The target was a bacterial deoxyuridine 5'-triphosphate nucleotidohydrolase.

Target sequence: MLKVKLQRLHPNALIPAYQSAGASGFDLCALESLEIAPKSVGLVRTGLALELEKGYEVQVRSRSGLALKHQIVVLNSPGTIDSDYRGELQVILMNLGDVPFSIKAGDRIAQGVLCRIFQADFALSTELEATQRGTKGFGSSGV

Starting minibinder sequence: GKEKEKEIKKEFEKGLEELKKMLKSQGKGEKFIDYVISKLKELYELIKKGEEVLEKARKFFQKIRNRTPNKIQVKIAQILLKAYEKYKKLN

Folding the sequences together gives this model.
């Protein structure tokens, strides 16, 4: 378990929770109610800020239930929250459906995934070790 | 009328200058910044004309999602949504 400091920027912000011990993502909840028109975009405030240590990020991802049942996705998934960002977390939702989507304050509208990341130290080389894949790209794997 | 369109354009351009500053602070190069600004101007003109913009906006966000943090993309969305809502009220 990694300790992450959380700041509630507004009294009505809900504290994130994992739905189960094995869950990879914690819920992000809407601070305020709003409606997203069909084929349109909305910005959803969470009222929260995080303090991440260097070497970590949070990815903002869609909830699969919203995507399947309501055609609501996070437009820029995964939306990266860098370790030096201290501002309010906001979620960009896109309504791909044909009906308005209503959000009530407190609704779970996205998920956050805490990820360890590494920066590469690049070393220029004139040759690379051979592999069975070699230089075969998209055609060799069927994608 | 024309005075309200001038105000909307002024606010849009202010948003672009703020975004440019944010992109520079992220260490983005001039070519990438120019690309982002040019695309926002293109989307703004579609919004002004009342033309369909969602698919072009989606493709733009997809192209930049791995090159910018969420806060930059939120700022971009704010700029576009503000313009969209204001032109919607003019009609």

All structures and binding outcomes described here were computed, not measured.

## Candidate 1: F61I+Q78K

The binder's Phe61, in helix 3, rested against target Leu75, and its Gln78, in helix 4, against target Leu43. With both replaced, the design ranked about level with the start, which stayed on as the parent sequence.

Ile61 and Lys78 kept the same partners, probably because each still offered hydrocarbon surface to a leucine. Nearby, binder Arg65 lost its hydrogen bond to the target's Ser77 backbone.

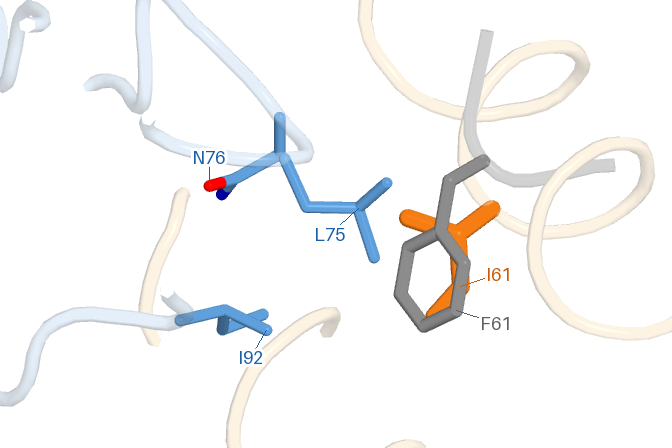
F61I near target Leu75, Asn76 and Ile92, with the old side chain in gray, the new one in orange and target residues in blue. Each close-up shows one of several predicted models, with close polar atoms joined by dashes; a bond that most other predictions lack is treated as absent in the text.

## Candidate 2: A77S+L81I

Along binder helix 4, Ala77 touched target Ile92 and Leu81 touched target Val41. The replacements ranked lower and were dropped.

The prediction gave no reliable binding pose. Serine may have been too polar for these greasy strand residues, or isoleucine may have branched in the wrong place to fit them.

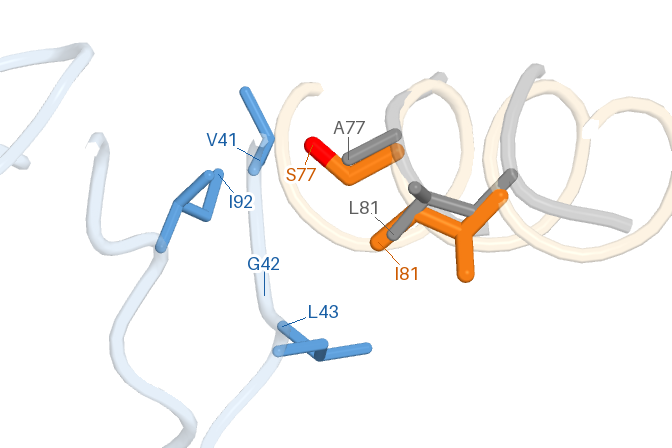
A77S+L81I beside target Val41, Leu43 and Ile92.

## Candidate 3: R58L+R65Q

This candidate replaced two arginines in binder helix 3. Arg58 lay across target Leu75 and Met94, while Arg65 hydrogen-bonded to the target's Ser77 backbone. It ranked below the parent sequence, and its position on the target was uncertain.

Leucine may have lacked the reach of Arg58, whose long hydrocarbon stem can cover nonpolar surface, although the pair could not separate the two effects.

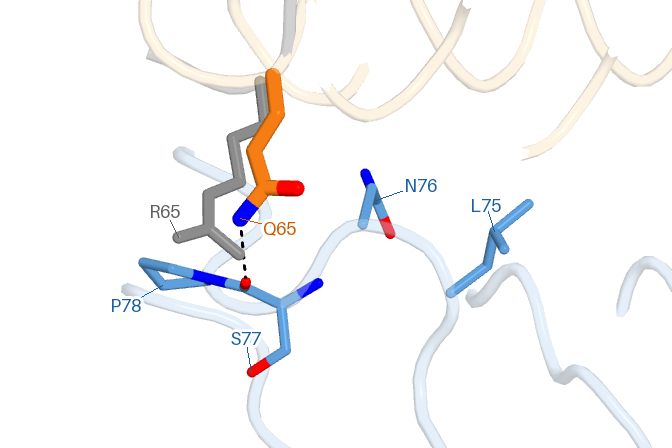
R65Q near target Leu75, Asn76 and Ser77.

## Candidate 4: L54Y+N70Q

Binder Leu54, in helix 3, sat against target Lys39, Ser40 and Met94. Binder Asn70, in helix 4, nestled against target Gly79 and Ile81, hydrogen-bonded to Asn76 and the Gln90 backbone, and paired its own backbone with that of Thr80. A lower ranking left the parent sequence in place.

No dependable pose emerged to explain why. Glutamine preserved the amide chemistry, so tyrosine's particular shape or hydroxyl was a possible culprit.

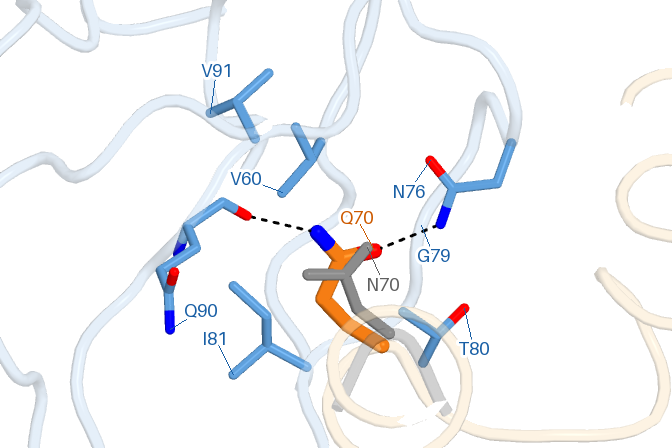
N70Q among target Asn76, Gly79, Thr80, Ile81 and Gln90.

## Candidate 5: P69N+N70K

Binder Asn70, with its network of hydrogen bonds, was replaced along with Pro69, a loop residue that only grazed target Thr80 and Asp82. The result ranked far lower, with no credible placement on the target.

Lysine can donate hydrogen bonds but cannot accept them, and its charge probably suited this enclosed site poorly. Losing proline may also have loosened the entry to helix 4.

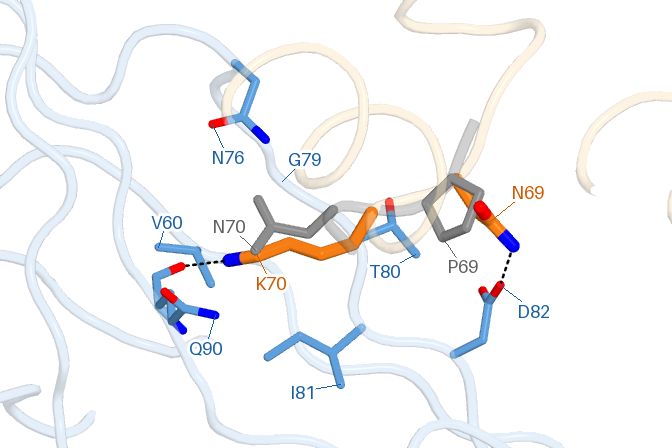
P69N+N70K near target Asn76, Thr80, Asp82 and Gln90.

## Candidate 6: V74A

Val74, on binder helix 4, fitted among target Leu43, Gln90 and Ile92. Trimming it to alanine sent the design far down the ranking.

The binder no longer had a well-defined pose. Valine's methyl groups likely filled space between these strand residues that alanine left empty.

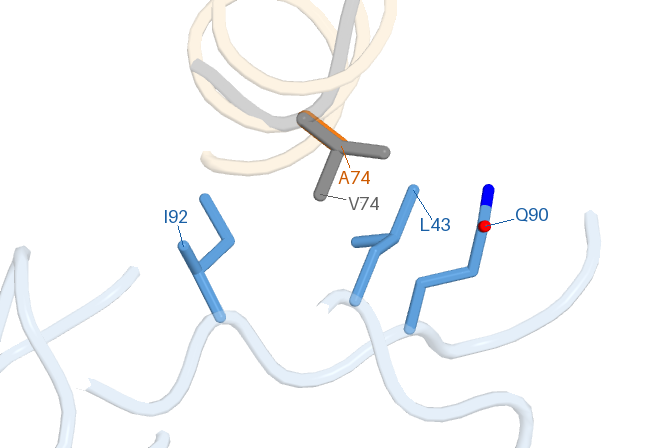
V74A facing target Leu43, Gln90 and Ile92.

## Candidate 7: Q73H

The binder's Gln73, also in helix 4, leaned on target Asn76 and hydrogen-bonded to it. Histidine here ranked far higher, and this candidate became the parent sequence.

His73 made the same kinds of contact with the same residue, so the contacts alone did not explain the gain. Its flat, rigid ring may have held a hydrogen-bonding group in place better than flexible glutamine.

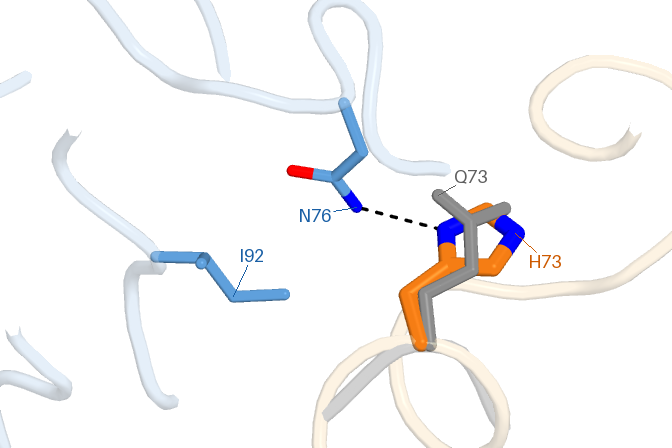
Q73H beside target Asn76 and Ile92.

## Candidate 8: R58F+N70K

Phenylalanine replaced binder Arg58, which covered target Leu75 and Met94, and lysine replaced binder Asn70, which bridged target Asn76 and Gln90. The pair fell far below the new parent sequence and could not be placed reliably.

Lys70 was shared with candidate 5, making it the likelier cause and leaving the effect of Phe58 unknown.

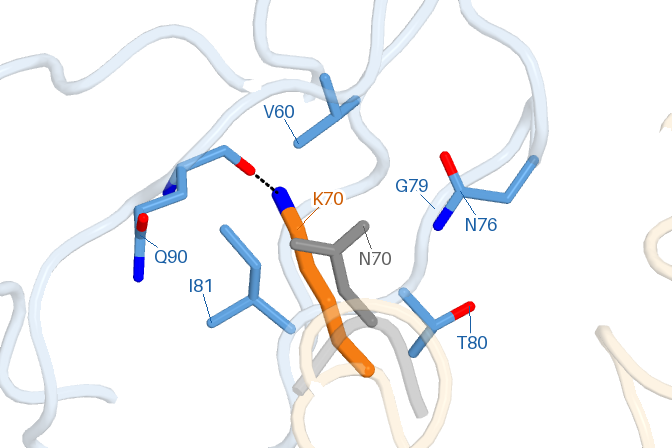
N70K among target Asn76, Gly79, Ile81 and Gln90.

## Candidate 9: N70R

Here binder Asn70, tucked against target Gly79, Thr80 and Ile81, was the only residue replaced. Arginine ranked far lower and yielded no trustworthy pose.

This isolated the effect of position 70. Together with the lysine candidates, it suggested that the site could not accommodate a long, positively charged side chain.

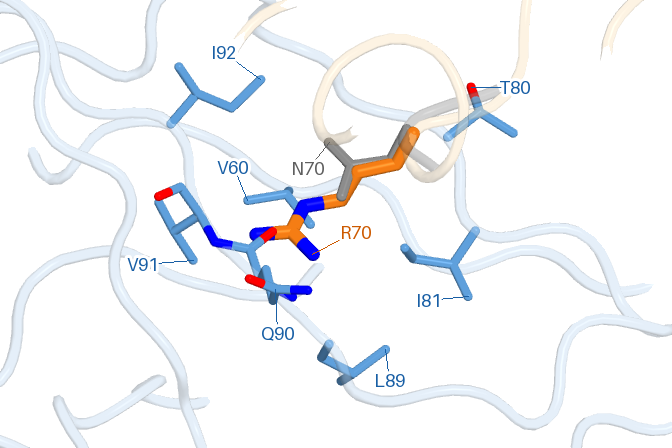
N70R, laid onto the earlier design's pose, near target Val60, Ile81, Gln90 and Ile92.

## Candidate 10: L54W+N70Q

Tryptophan took the place of binder Leu54, beside target Lys39, Ser40 and Met94, while glutamine replaced binder Asn70 in the site between target Asn76 and Gln90. This combination ranked higher and was carried forward.

Gln70 reproduced asparagine's contacts. Trp54 kept target Lys39 and Ser40 but exchanged Met94 for Val41. Elsewhere, binder Arg58 reached target Leu96 and binder Leu81 reached target Leu43, while binder Arg65 stopped touching target Asn76.

The broad indole ring may have seated this edge of the interface better, though neither replacement was tested alone. Candidate 4 had ranked lower with Tyr54 and the same Gln70, but it lacked His73, so the rings could not be compared cleanly.

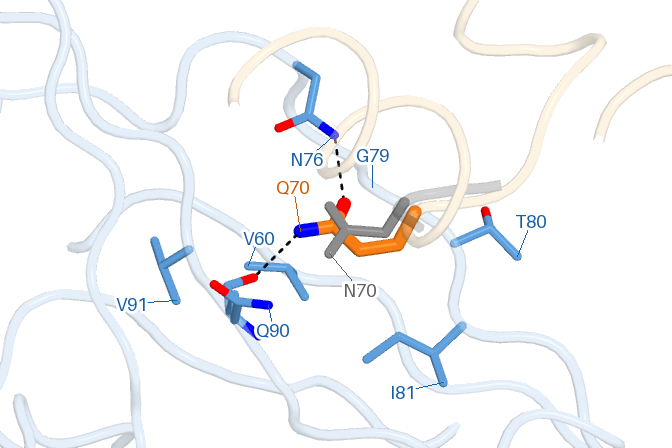
N70Q surrounded by target Val60, Asn76, Gly79, Ile81 and Gln90.

## Candidate 11: F61Y+K71E

Binder Phe61 contacted target Leu75, and binder Lys71, in helix 4, lay against target Tyr85. Replacing both lifted the ranking and gave a new parent sequence.

Tyr61 kept target Leu75 and extended to Asn76 and Ile92, while Glu71 still lay against Tyr85 despite the charge reversal. Binder Trp54 gained a hydrogen bond to target Ser40 and lost touch with Lys39. A ring with a polar tip plausibly suited the mixed surface around position 61, but either replacement could have contributed.

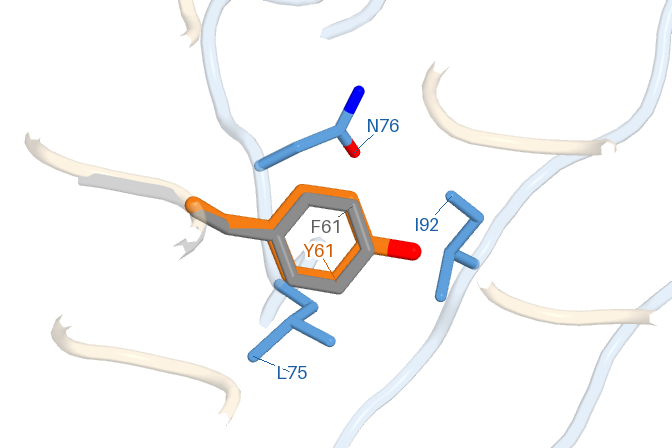
F61Y next to target Leu75, Asn76 and Ile92.

## Candidate 12: W54S

Binder Trp54 now covered target Ser40 and Val41 and hydrogen-bonded to Ser40. With serine in its place, the design ranked far lower.

Ser54 found a hydrogen bond to the target's Lys39 backbone, but the ring's packing was gone, and binder Arg58 lost target Leu96. A new polar contact apparently could not make up for that much lost surface.

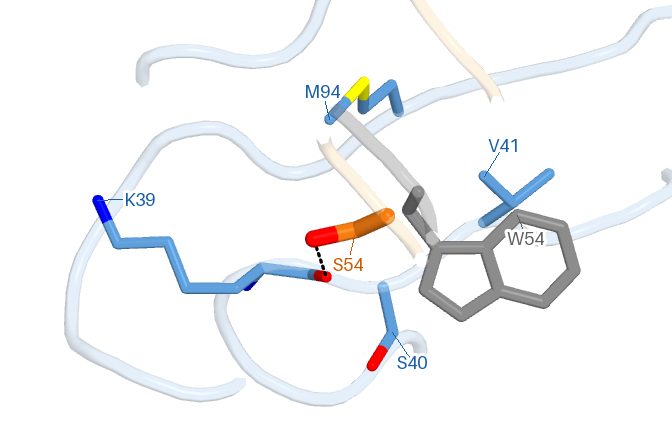
W54S near target Lys39, Ser40 and Val41.

## Candidate 13: Q70A+V74M

Binder Gln70 touched target Val60, Gly79 and Ile81 and hydrogen-bonded to Asn76 and the backbones of Thr80 and Gln90. Binder Val74 sat among target Leu43, Gln90 and Ile92. The double replacement came in below the parent sequence.

Ala70 retained only the Gly79 contact and the Thr80 backbone pairing, which needs no side chain. Met74 kept target Gln90 but turned toward Tyr85, leaving Leu43 and Ile92. The bond between binder Trp54 and target Ser40 also vanished. Both the missing amide and the displaced hydrophobic packing could have mattered.

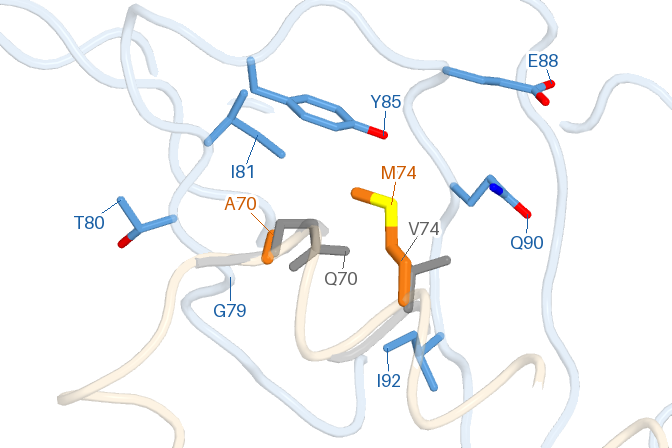
Q70A+V74M with target Gly79, Thr80, Tyr85, Gln90 and Ile92.

## Candidate 14: W54D+R58L

On neighboring turns of binder helix 3, Trp54 met target Ser40 and Val41, and Arg58 spanned target Leu75, Met94 and Leu96. This pair ranked far lower than the parent sequence.

Asp54 touched target Lys39 and Met94 instead, and Leu58 reached only Leu75. Both smaller side chains probably left hydrophobic surface uncovered, and putting a negative charge near Lys39 did not rescue the design.

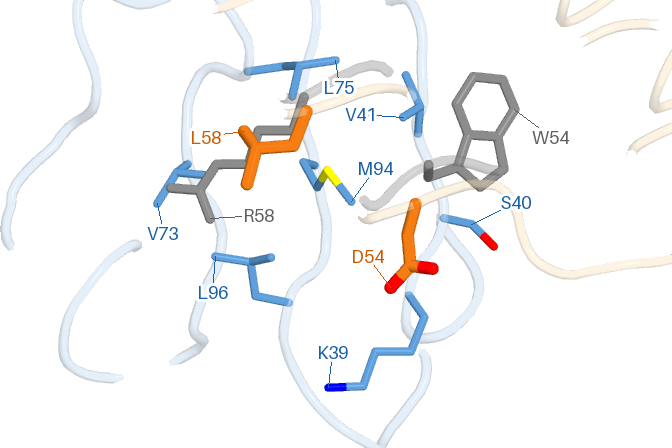
W54D+R58L near target Lys39, Val41, Leu75, Met94 and Leu96.

## Candidate 15: H73M

Binder His73 both rested on target Asn76 and hydrogen-bonded to it. Methionine ranked lower, so histidine stayed.

Met73 still touched Asn76 but made no hydrogen bond, and binder Gln70 lost contact with target Val60. Given the earlier result with glutamine, this position seemed to benefit from a polar group held on a rigid ring.

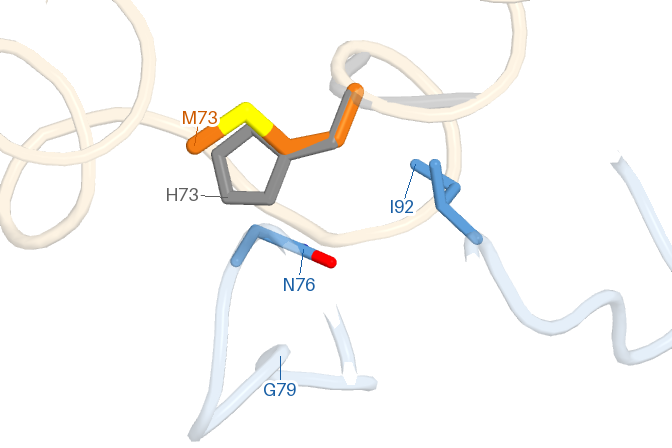
H73M beside target Asn76, Gly79 and Ile92.

## Candidate 16: E55Q+R65K

In binder helix 3, Glu55 only brushed target Met94, while Arg65 hydrogen-bonded to the target's Ser77 backbone. The ranking was essentially unchanged, and the parent sequence was retained.

Lys65 made the same bond, and Gln55 stayed at the fringe, lightly touching target Met94 and Leu96. These conservative replacements probably disturbed little.

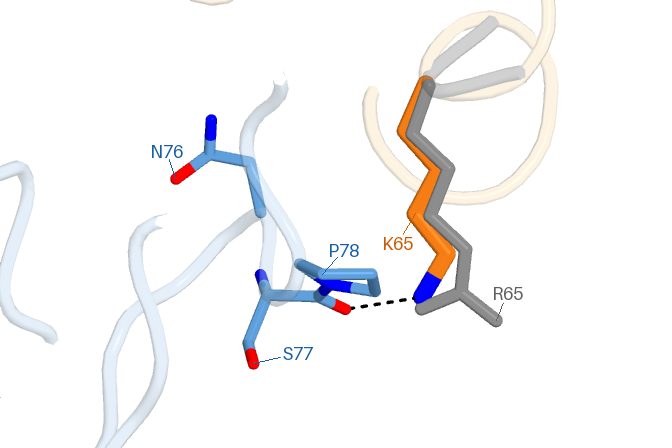
R65K near target Asn76, Ser77 and Pro78.

## Candidate 17: R65M+Q70N

Methionine replaced binder Arg65, the partner of the target's Ser77 backbone, and binder Gln70, between target Asn76 and Gln90, went back to asparagine. The candidate roughly tied with the parent sequence and was not adopted.

Met65 traded the hydrogen bond for packing against target Asn76 and Ser77. Asn70 kept all of glutamine's contacts except target Val60. This suggested that the Ser77 bond was dispensable and that either amide served at position 70.

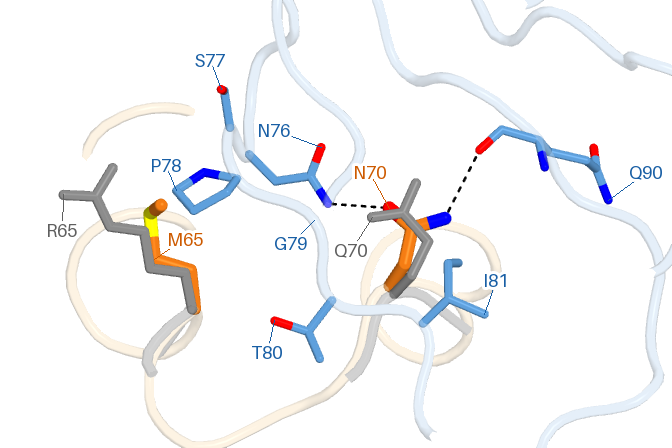
R65M+Q70N near target Asn76, Ser77, Thr80 and Gln90.

## What the predictions favored

The best design was candidate 11, carrying L54W+F61Y+N70Q+K71E+Q73H. It ranked far higher than the start, and its interface was predicted with confidence.

Final sequence: GKEKEKEIKKEFEKGLEELKKMLKSQGKGEKFIDYVISKLKELYELIKKGEEVWEKARKFYQKIRNRTPQEIHVKIAQILLKAYEKYKKLN

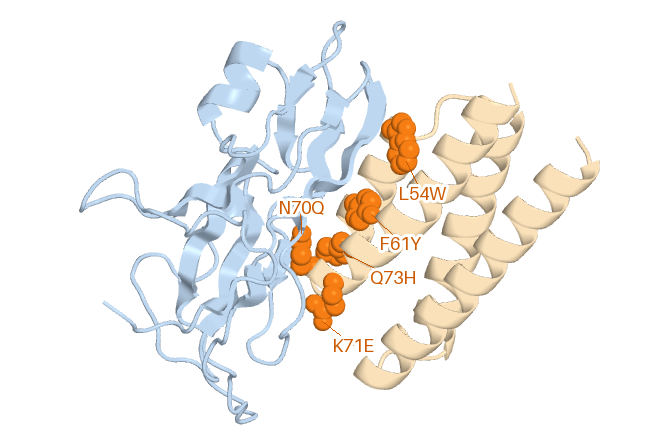
The final complex, with the target in pale blue, the binder in pale orange and side chains that differ from the start as orange spheres.

On binder helix 4, the predictions favored a neutral amide, asparagine or glutamine, at position 70, linking target Asn76 to the Gln90 backbone. Histidine at 73, also bonded to Asn76, gave the largest isolated gain. Beside these polar contacts, the target's Val41, Leu43 and Ile92 appeared to call for closely fitted nonpolar side chains, supplied by binder Val74, Ala77 and Leu81.

On binder helix 3, the predictions favored broad coverage: tryptophan at 54 over target Ser40 and Val41, and long arginine at 58 across target Leu75, Met94 and Leu96. Tyr61 and Glu71 were favored as a pair. Binder positions 55, 65 and 78 looked more forgiving.

The clearest things to avoid, by these predictions, were lysine or arginine at binder position 70, a small polar residue at 54, alanine at 74 and methionine at 73. Leu58, Met74, Ala70, Ser77 and Ile81 in the binder were also suspect, although each ranked lower only alongside another replacement.